# Side-chain recognition between a minibinder and a bacterial GAD-related domain-containing protein

Target sequence: MLKDFTKVADMLQEVIEKYKEQVPAELLQIWQEDGLGAFLDGYLKVINPDDYLELLQDSYFRGDVAFPMFITAFGDIITWEKNEFVGIVKYNLQDCDIILKKFKIFSSVFR

Starting binder sequence: EDLLEVIEKLKKREKKNDPEMGKRFEVMEKAMKSAKSGKERFLILSDPKYRENLRVMIEWAEPQ

Structure prediction before any mutation:
Amino acid sequence: MLKDFTKVADMLQEVIEKYKEQVPAELLQIWQEDGLGAFLDGYLKVINPDDYLELLQDSYFRGDVAFPMFITAFGDIITWEKNEFVGIVKYNLQDCDIILKKFKIFSSVFR
Amino acid sequence: EDLLEVIEKLKKREKKNDPEMGKRFEVMEKAMKSAKSGKERFLILSDPKYRENLRVMIEWAEPQ
């Protein structure tokens, strides 16, 4: 459970069922316990992946192996890539990067 | 295993193996300890200043 979460809605059960085997267990837990909303002083948002998949697939060369998990206040997409890496697609800078391997290490920043 | 633990381990390892890289991890460790929020910690992770640190951390985490 995220400490500073401002909830907007529950995540749709159909979205959870659709993606449960493609996402880190920790993200699945966030979807179940917290839902859709903002955290980290509004800097990150938990999003419905269905709202961002087409954009990611059309704009990002790894879009076929990248899953959108969060967006930033700057409009960047935080991705889960190849079921292994946390990445970021920075649209304002026309750049992307891999931040870390393993979601658990990345998410320790929130806790 | 959390992010600060990984940074501390690599600081200690690199002081023995590559002292310049050890200094880079010491700087990163100080920045992470000084961060007052998850937002600040996340901004350190996305700062180009630490890009080389992140590459070493990713390589360290890969299977042998």

The site on this GAD-related domain-containing protein is largely hydrophobic. Target strands supply Y43, I98, I99 and L100, a helix adds I105, F106 and V109, and D97 and K101 contribute charge. The 64-residue binder meets this surface with helices 1, 3 and 4. All structures and binding outcomes here are computational estimates, and none has been measured. Each variant is built from and compared with the incumbent, the best design so far.

## 1. L3W and I58M

What is modeled here is L3W with I58M, and the pair appears to impair binding. In the incumbent, L3 of helix 1 touches target I105, and I58 of helix 4 rests against target I98 and L100. The variant cannot be placed reliably. A bulky indole or a flexible methionine may fit less well, but their effects cannot be separated.

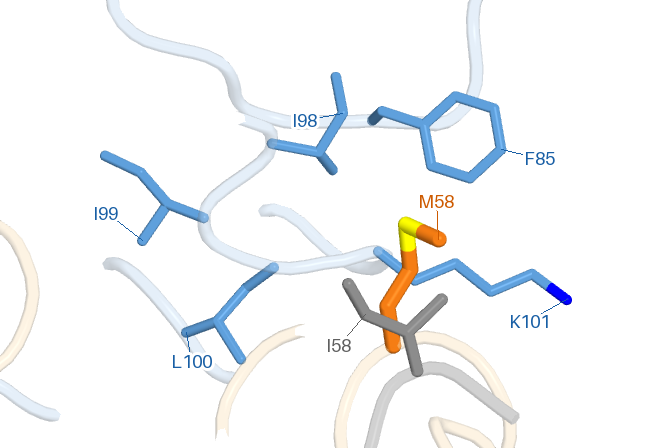
I58M near target F85, I98 and L100, with the old side chain gray, the new one orange and target residues blue. The close-ups each come from a single predicted structure, whose polar contacts are dashed; a bond that most other predictions lack is treated as absent in the text.

## 2. R51N

For R51N, the model expects binding to fall. R51, on binder helix 4, forms a salt bridge with target D97, whereas the variant has no dependable pose. Asparagine is short and neutral, so it probably lacks both the reach and the charge for this pairing.

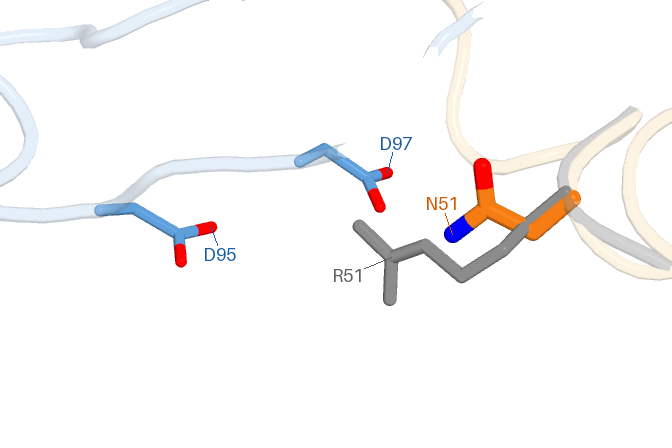
R51N laid onto the incumbent's pose, beside target D95 and D97.

## 3. K39Q and L43I

The predicted binding call for K39Q with L43I is a loss. Both original residues, a turn apart on binder helix 3, lean against target Y43. Removing a charge or moving a branch toward the backbone could disturb this arrangement, though the variant's placement is uncertain and neither mutation is isolated.

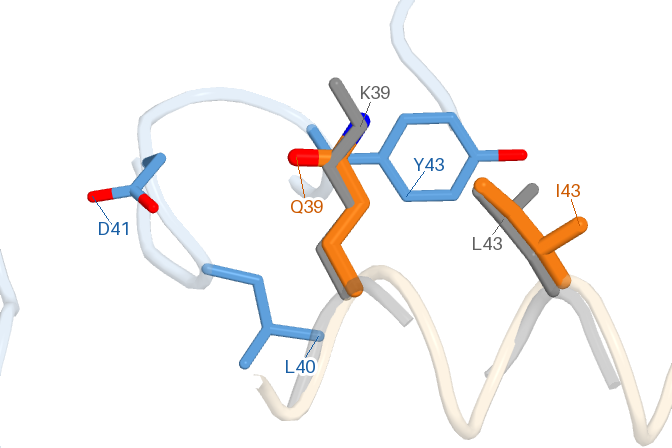
K39Q and L43I with target L40, D41 and Y43.

## 4. G38F and L45F

The variant carrying G38F and L45F is predicted to lose affinity. On binder helix 3, G38 only grazes target L40 and V109, while L45 sits against target I99 and L100. The added rings may crowd the interface, but no trustworthy pose shows where.

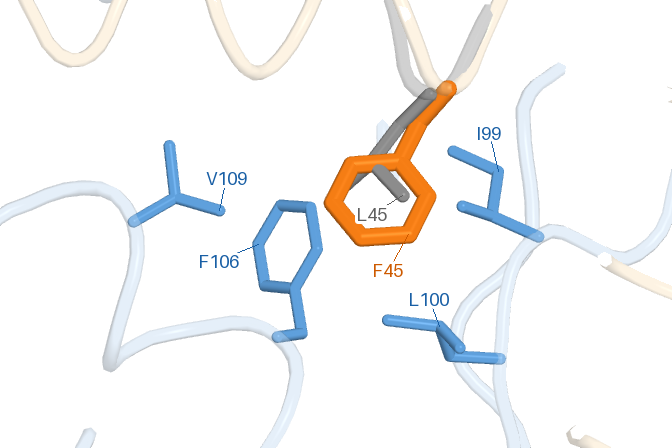
L45F superimposed on the incumbent's pose, among target I99, L100, F106 and V109.

## 5. S46T

Modeling S46T suggests that it enhances binding. On binder helix 3, serine scarcely reaches target K90, whereas threonine engages it in a backbone hydrogen bond. Binder M57 also gains contact with target L100. The extra methyl group may settle the helix against the target's strands while preserving a hydroxyl. This variant becomes the incumbent.

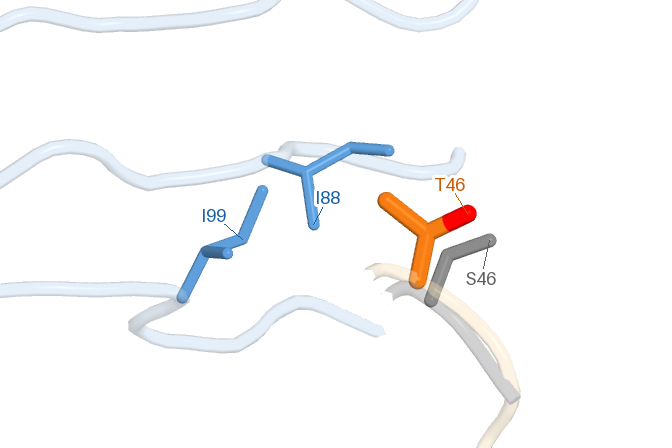
S46T beside target I88 and I99.

## 6. D2T

For D2T, the model expects binding to hold. This binder loop residue trades a salt bridge with target R111 for contact with target S108, while binder M57 and E62 lose touch with target L100 and K101, respectively. A salt bridge so near the chain's end may be worth little. The incumbent stays.

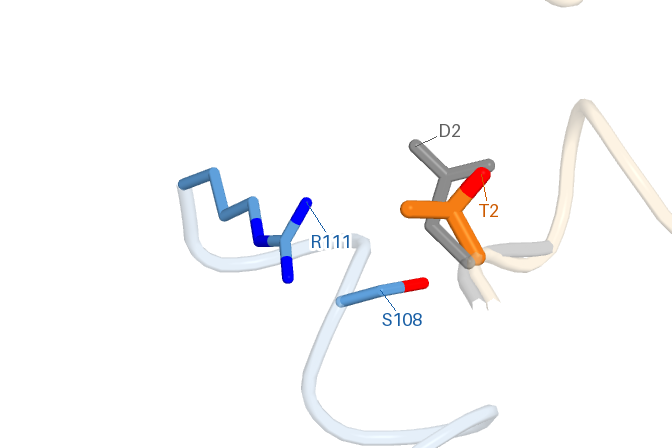
D2T with target S108 and R111.

## 7. L43F

The computed binding call for L43F is no change. Either side chain on binder helix 3 lies against target Y43, suggesting that aliphatic and aromatic surfaces serve about equally. Binder L3 gains contact with target V109, and binder K39 a salt bridge with target D41, without evident benefit. Leucine is retained.

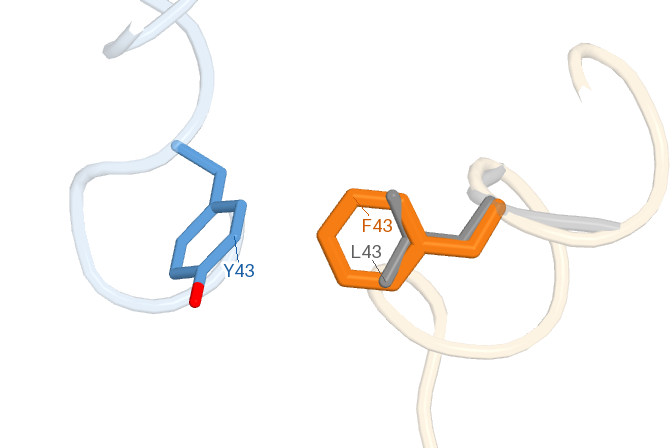
Binder mutation L43F beside target Y43.

## 8. A61Y

The A61Y variant is predicted to keep its affinity. On binder helix 4, alanine touches target K101. Tyrosine adds a backbone hydrogen bond there and extends to target K102 and I105, while binder E62 loses its contact with target K101. There seems to be room for a ring but no net reward, and the mutation is not carried forward.

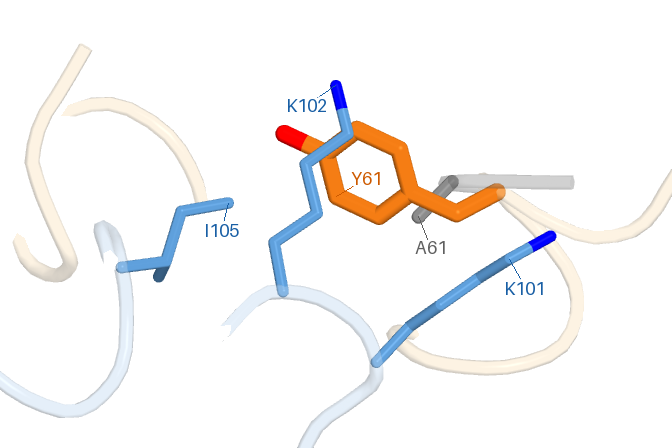
A61Y with target K101, K102 and I105.

## 9. V6S

What is modeled in this case is V6S, and it appears to weaken binding. V6 lies on binder helix 1 and, like its neighbor L3, contacts target I105. With serine, the complex is no longer predicted with confidence. A small polar group is probably a poor substitute for valine against an isoleucine.

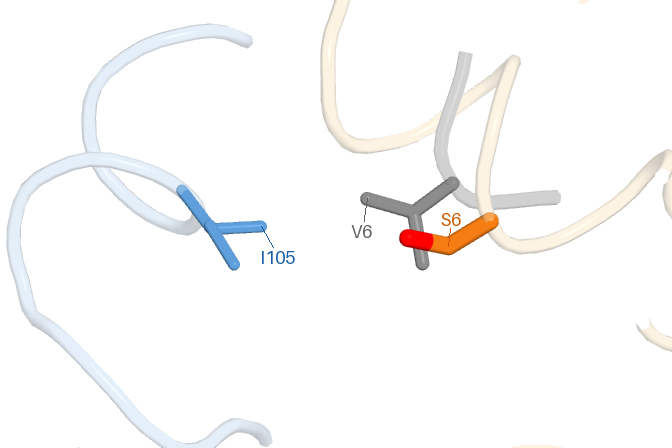
V6S next to target I105.

## 10. R41Q

For R41Q, binding is expected to fall. From binder helix 3, R41 lies along target V109 and hydrogen-bonds to the target backbone at V109 and R111. The variant finds no convincing placement. Glutamine also donates hydrogen bonds, but it probably lacks the length and charge that suit backbone carbonyls at the end of a helix.

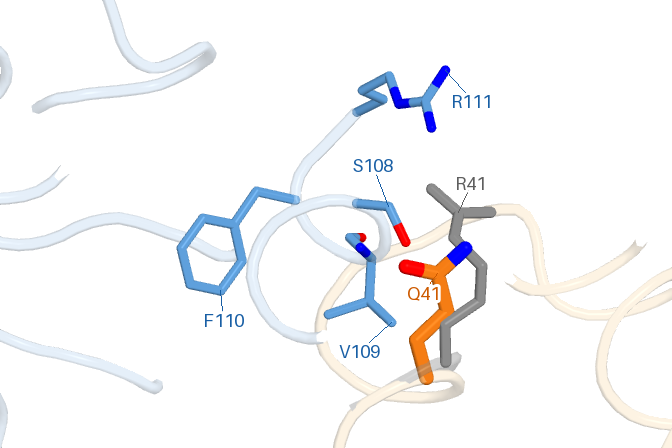
R41Q overlaid on the incumbent's pose, with target S108, V109, F110 and R111.

## 11. L3R and R51N

The predicted binding call for L3R with R51N is a large loss. Binder L3 contacts target I105 and makes a backbone hydrogen bond with target S108. Binder R51 pairs with target D95 and D97, despite the nearby positive charge of target K90. The variant's pose is unresolved. R51N was unfavorable alone in the starting design, and a charge at hydrophobic position 3 may compound the damage.

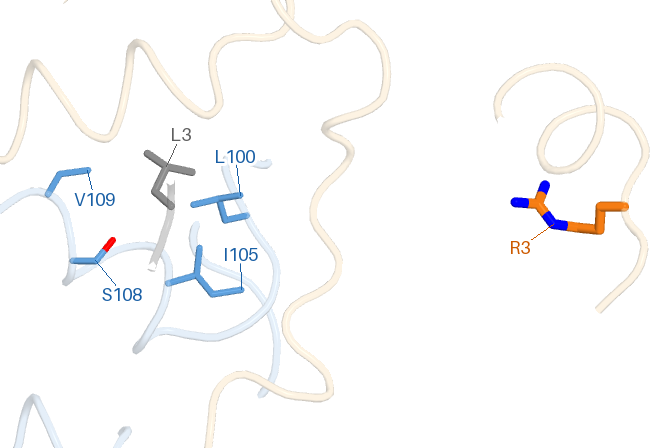
L3R laid onto the incumbent's pose, near target L100, I105, S108 and V109.

## 12. A61E

The A61E variant keeps its computed affinity. Glutamate preserves alanine's contact with target K101, reaches target I105 and hydrogen-bonds to the target backbone at K101 and K102. As with tyrosine, added contacts bring no clear advantage, here perhaps because the carboxylate must shed water to make them. The incumbent is unchanged.

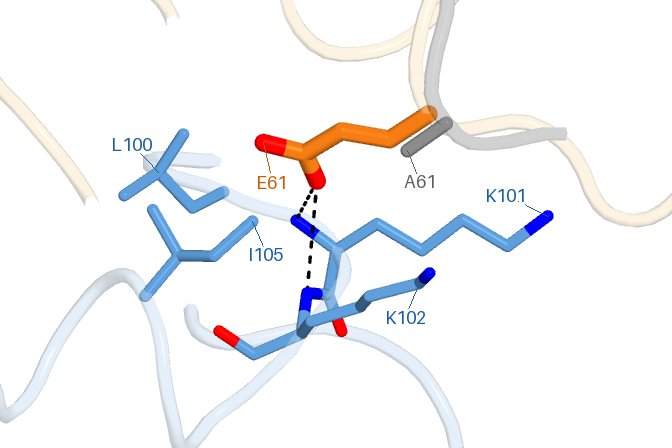
A61E among target L100, K101, K102 and I105.

## 13. G38F

Modeled on its own, G38F appears to impair binding severely. Binder G38 makes only glancing contact with target L40 and V109, and with phenylalanine no reliable pose emerges. Sparse contact need not mean spare room: glycine may permit a close approach that a ring obstructs. This could also account for variant 4, leaving the effect of L45F unknown.

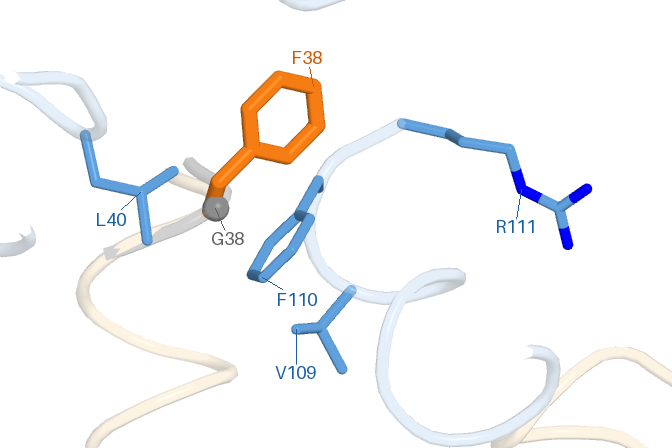
G38F with target L40, V109, F110 and R111.

## 14. L54N

For L54N, the model expects binding to rise sharply. On binder helix 4, both leucine and asparagine contact target I99, but binder R51 no longer sits close to the like charge of target K90. Relief of that repulsion may help, although the contacts do not fully explain so large a gain. L54N joins S46T in the incumbent.

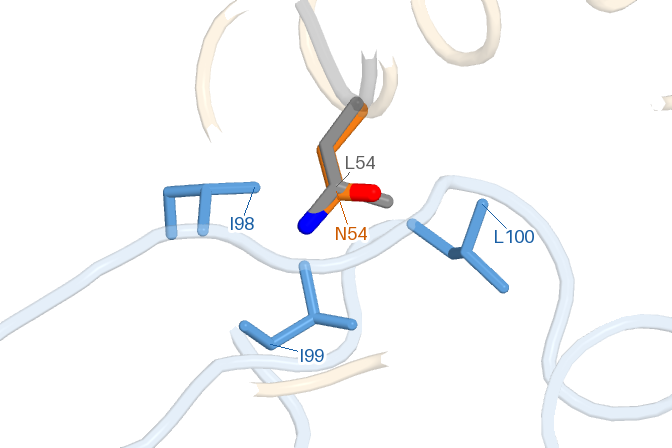
L54N beside target I98, I99 and L100.

## 15. R51Y

The computed binding call for R51Y is a heavy loss. Tyrosine gives up the salt bridges with target D95 and D97 for a hydrogen bond to target K90, and binder N54 loses contact with target I99. Together with R51N, this suggests that a neutral polar group, small or large, cannot replace arginine opposite these aspartates.

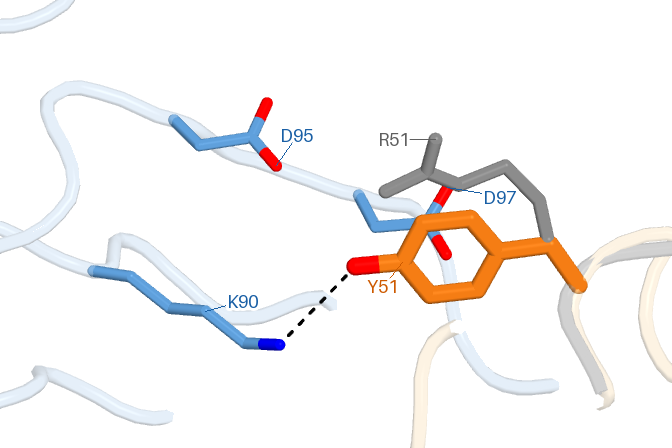
R51Y with target K90, D95 and D97.

## 16. F42I

The F42I variant is predicted to gain affinity. This residue of binder helix 3 keeps target L40, Y43 and L44 as neighbors but exchanges target T72, I78 and F106 for V109 and F110. Binder L3 gains target L100, while binder K39 loses target L40. The smaller, branched side chain may seat better against the target helix. F42I is carried forward.

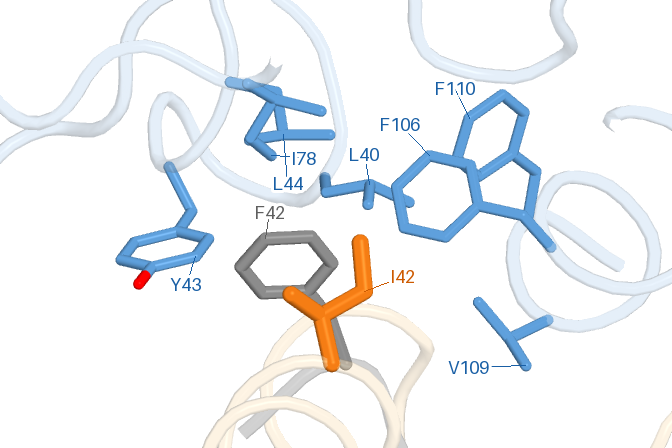
F42I among target L40, Y43, L44, I78, F106, V109 and F110.

## 17. R51Q and N54T

What is modeled here is R51Q with N54T, and the pair appears to impair binding greatly. Glutamine loses the salt bridges and merely brushes target D97, while threonine maintains contact with target I99. Binder R41 also loses its hydrogen bond to target V109, and binder M57 its contact with target L100. The missing charge is a plausible cause, given the other position 51 variants, but N54T may contribute.

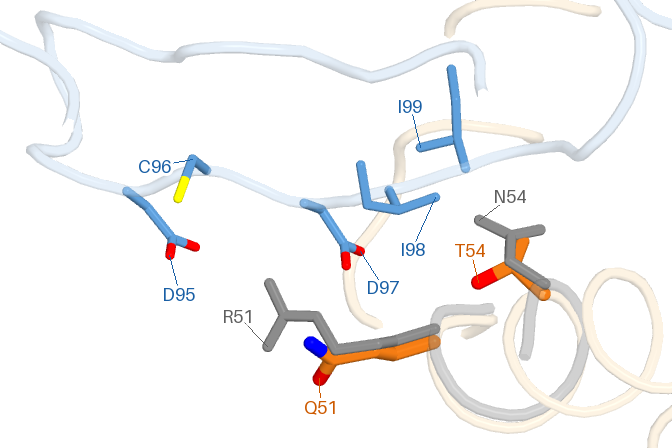
R51Q and N54T along target residues D95 through I99.

## 18. M57I and A61L

For M57I with A61L, the model expects binding to rise. On binder helix 4, position 57 still meets target L100 and position 61 still meets target K101, while binder I58 gains target K101 and loses target I99. Branched aliphatic groups may fit the target's leucine and the hydrocarbon stem of its lysine more snugly. Neither mutation can be credited alone, and both enter the incumbent.

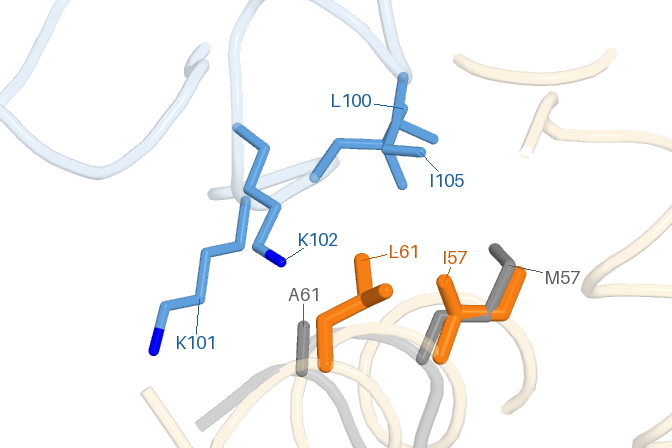
M57I and A61L with target L100, K101, K102 and I105.

## 19. E62S

The predicted binding call for E62S is no change. On binder helix 4, glutamate forms a salt bridge with target K101 but lies near the like charge of target E84. Serine instead hydrogen-bonds to that lysine, so lost attraction and relieved repulsion may roughly cancel. The incumbent stands.

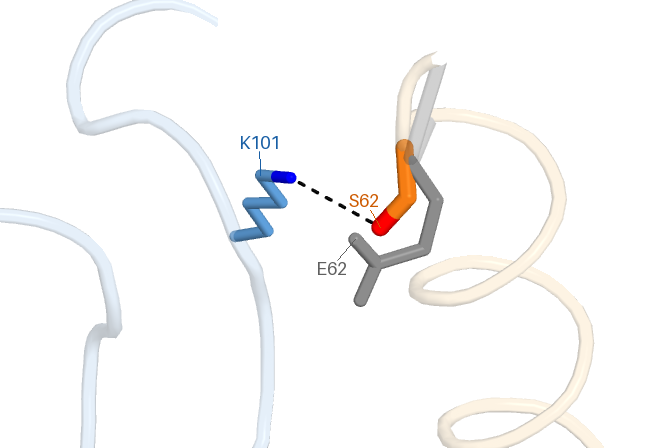
E62S beside target K101.

## The final design and what the target favors

The best design is variant 18, which carries F42I, S46T, L54N, M57I and A61L. It is predicted to bind far better than the start, and its interface is modeled with confidence.

Final binder sequence: EDLLEVIEKLKKREKKNDPEMGKRFEVMEKAMKSAKSGKERILILTDPKYRENNRVIIEWLEPQ

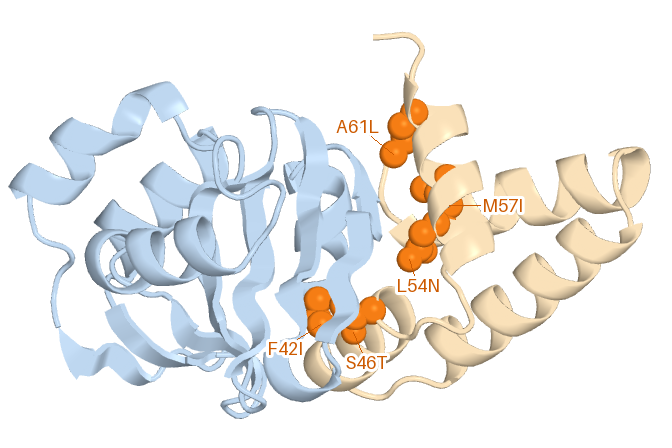
The final complex, with the target pale blue, the binder pale orange and side chains that differ from the start as orange spheres.

The predictions favor a binder that covers the target's hydrophobic surface with medium-sized aliphatic side chains. Binder L3 and V6 address target I105, binder I42, L43 and L45 span the surface from target Y43 to L100, and binder I57, I58 and L61 line target L100 and K101. Two binder arginines appear to anchor this arrangement: R41 at the target backbone of V109 and R111, and R51 opposite target D95 and D97. Modest polar residues also have a place, with threonine preferred to serine at binder position 46 and asparagine strongly preferred to leucine at 54.

Binder positions 2, 43, 61 and 62 tolerate the single mutations tried, and extra contacts there bring no predicted gain. The predictions argue against a bulky ring at binder position 38, a small polar residue at 6, and neutral replacements for the arginines at 41 and 51.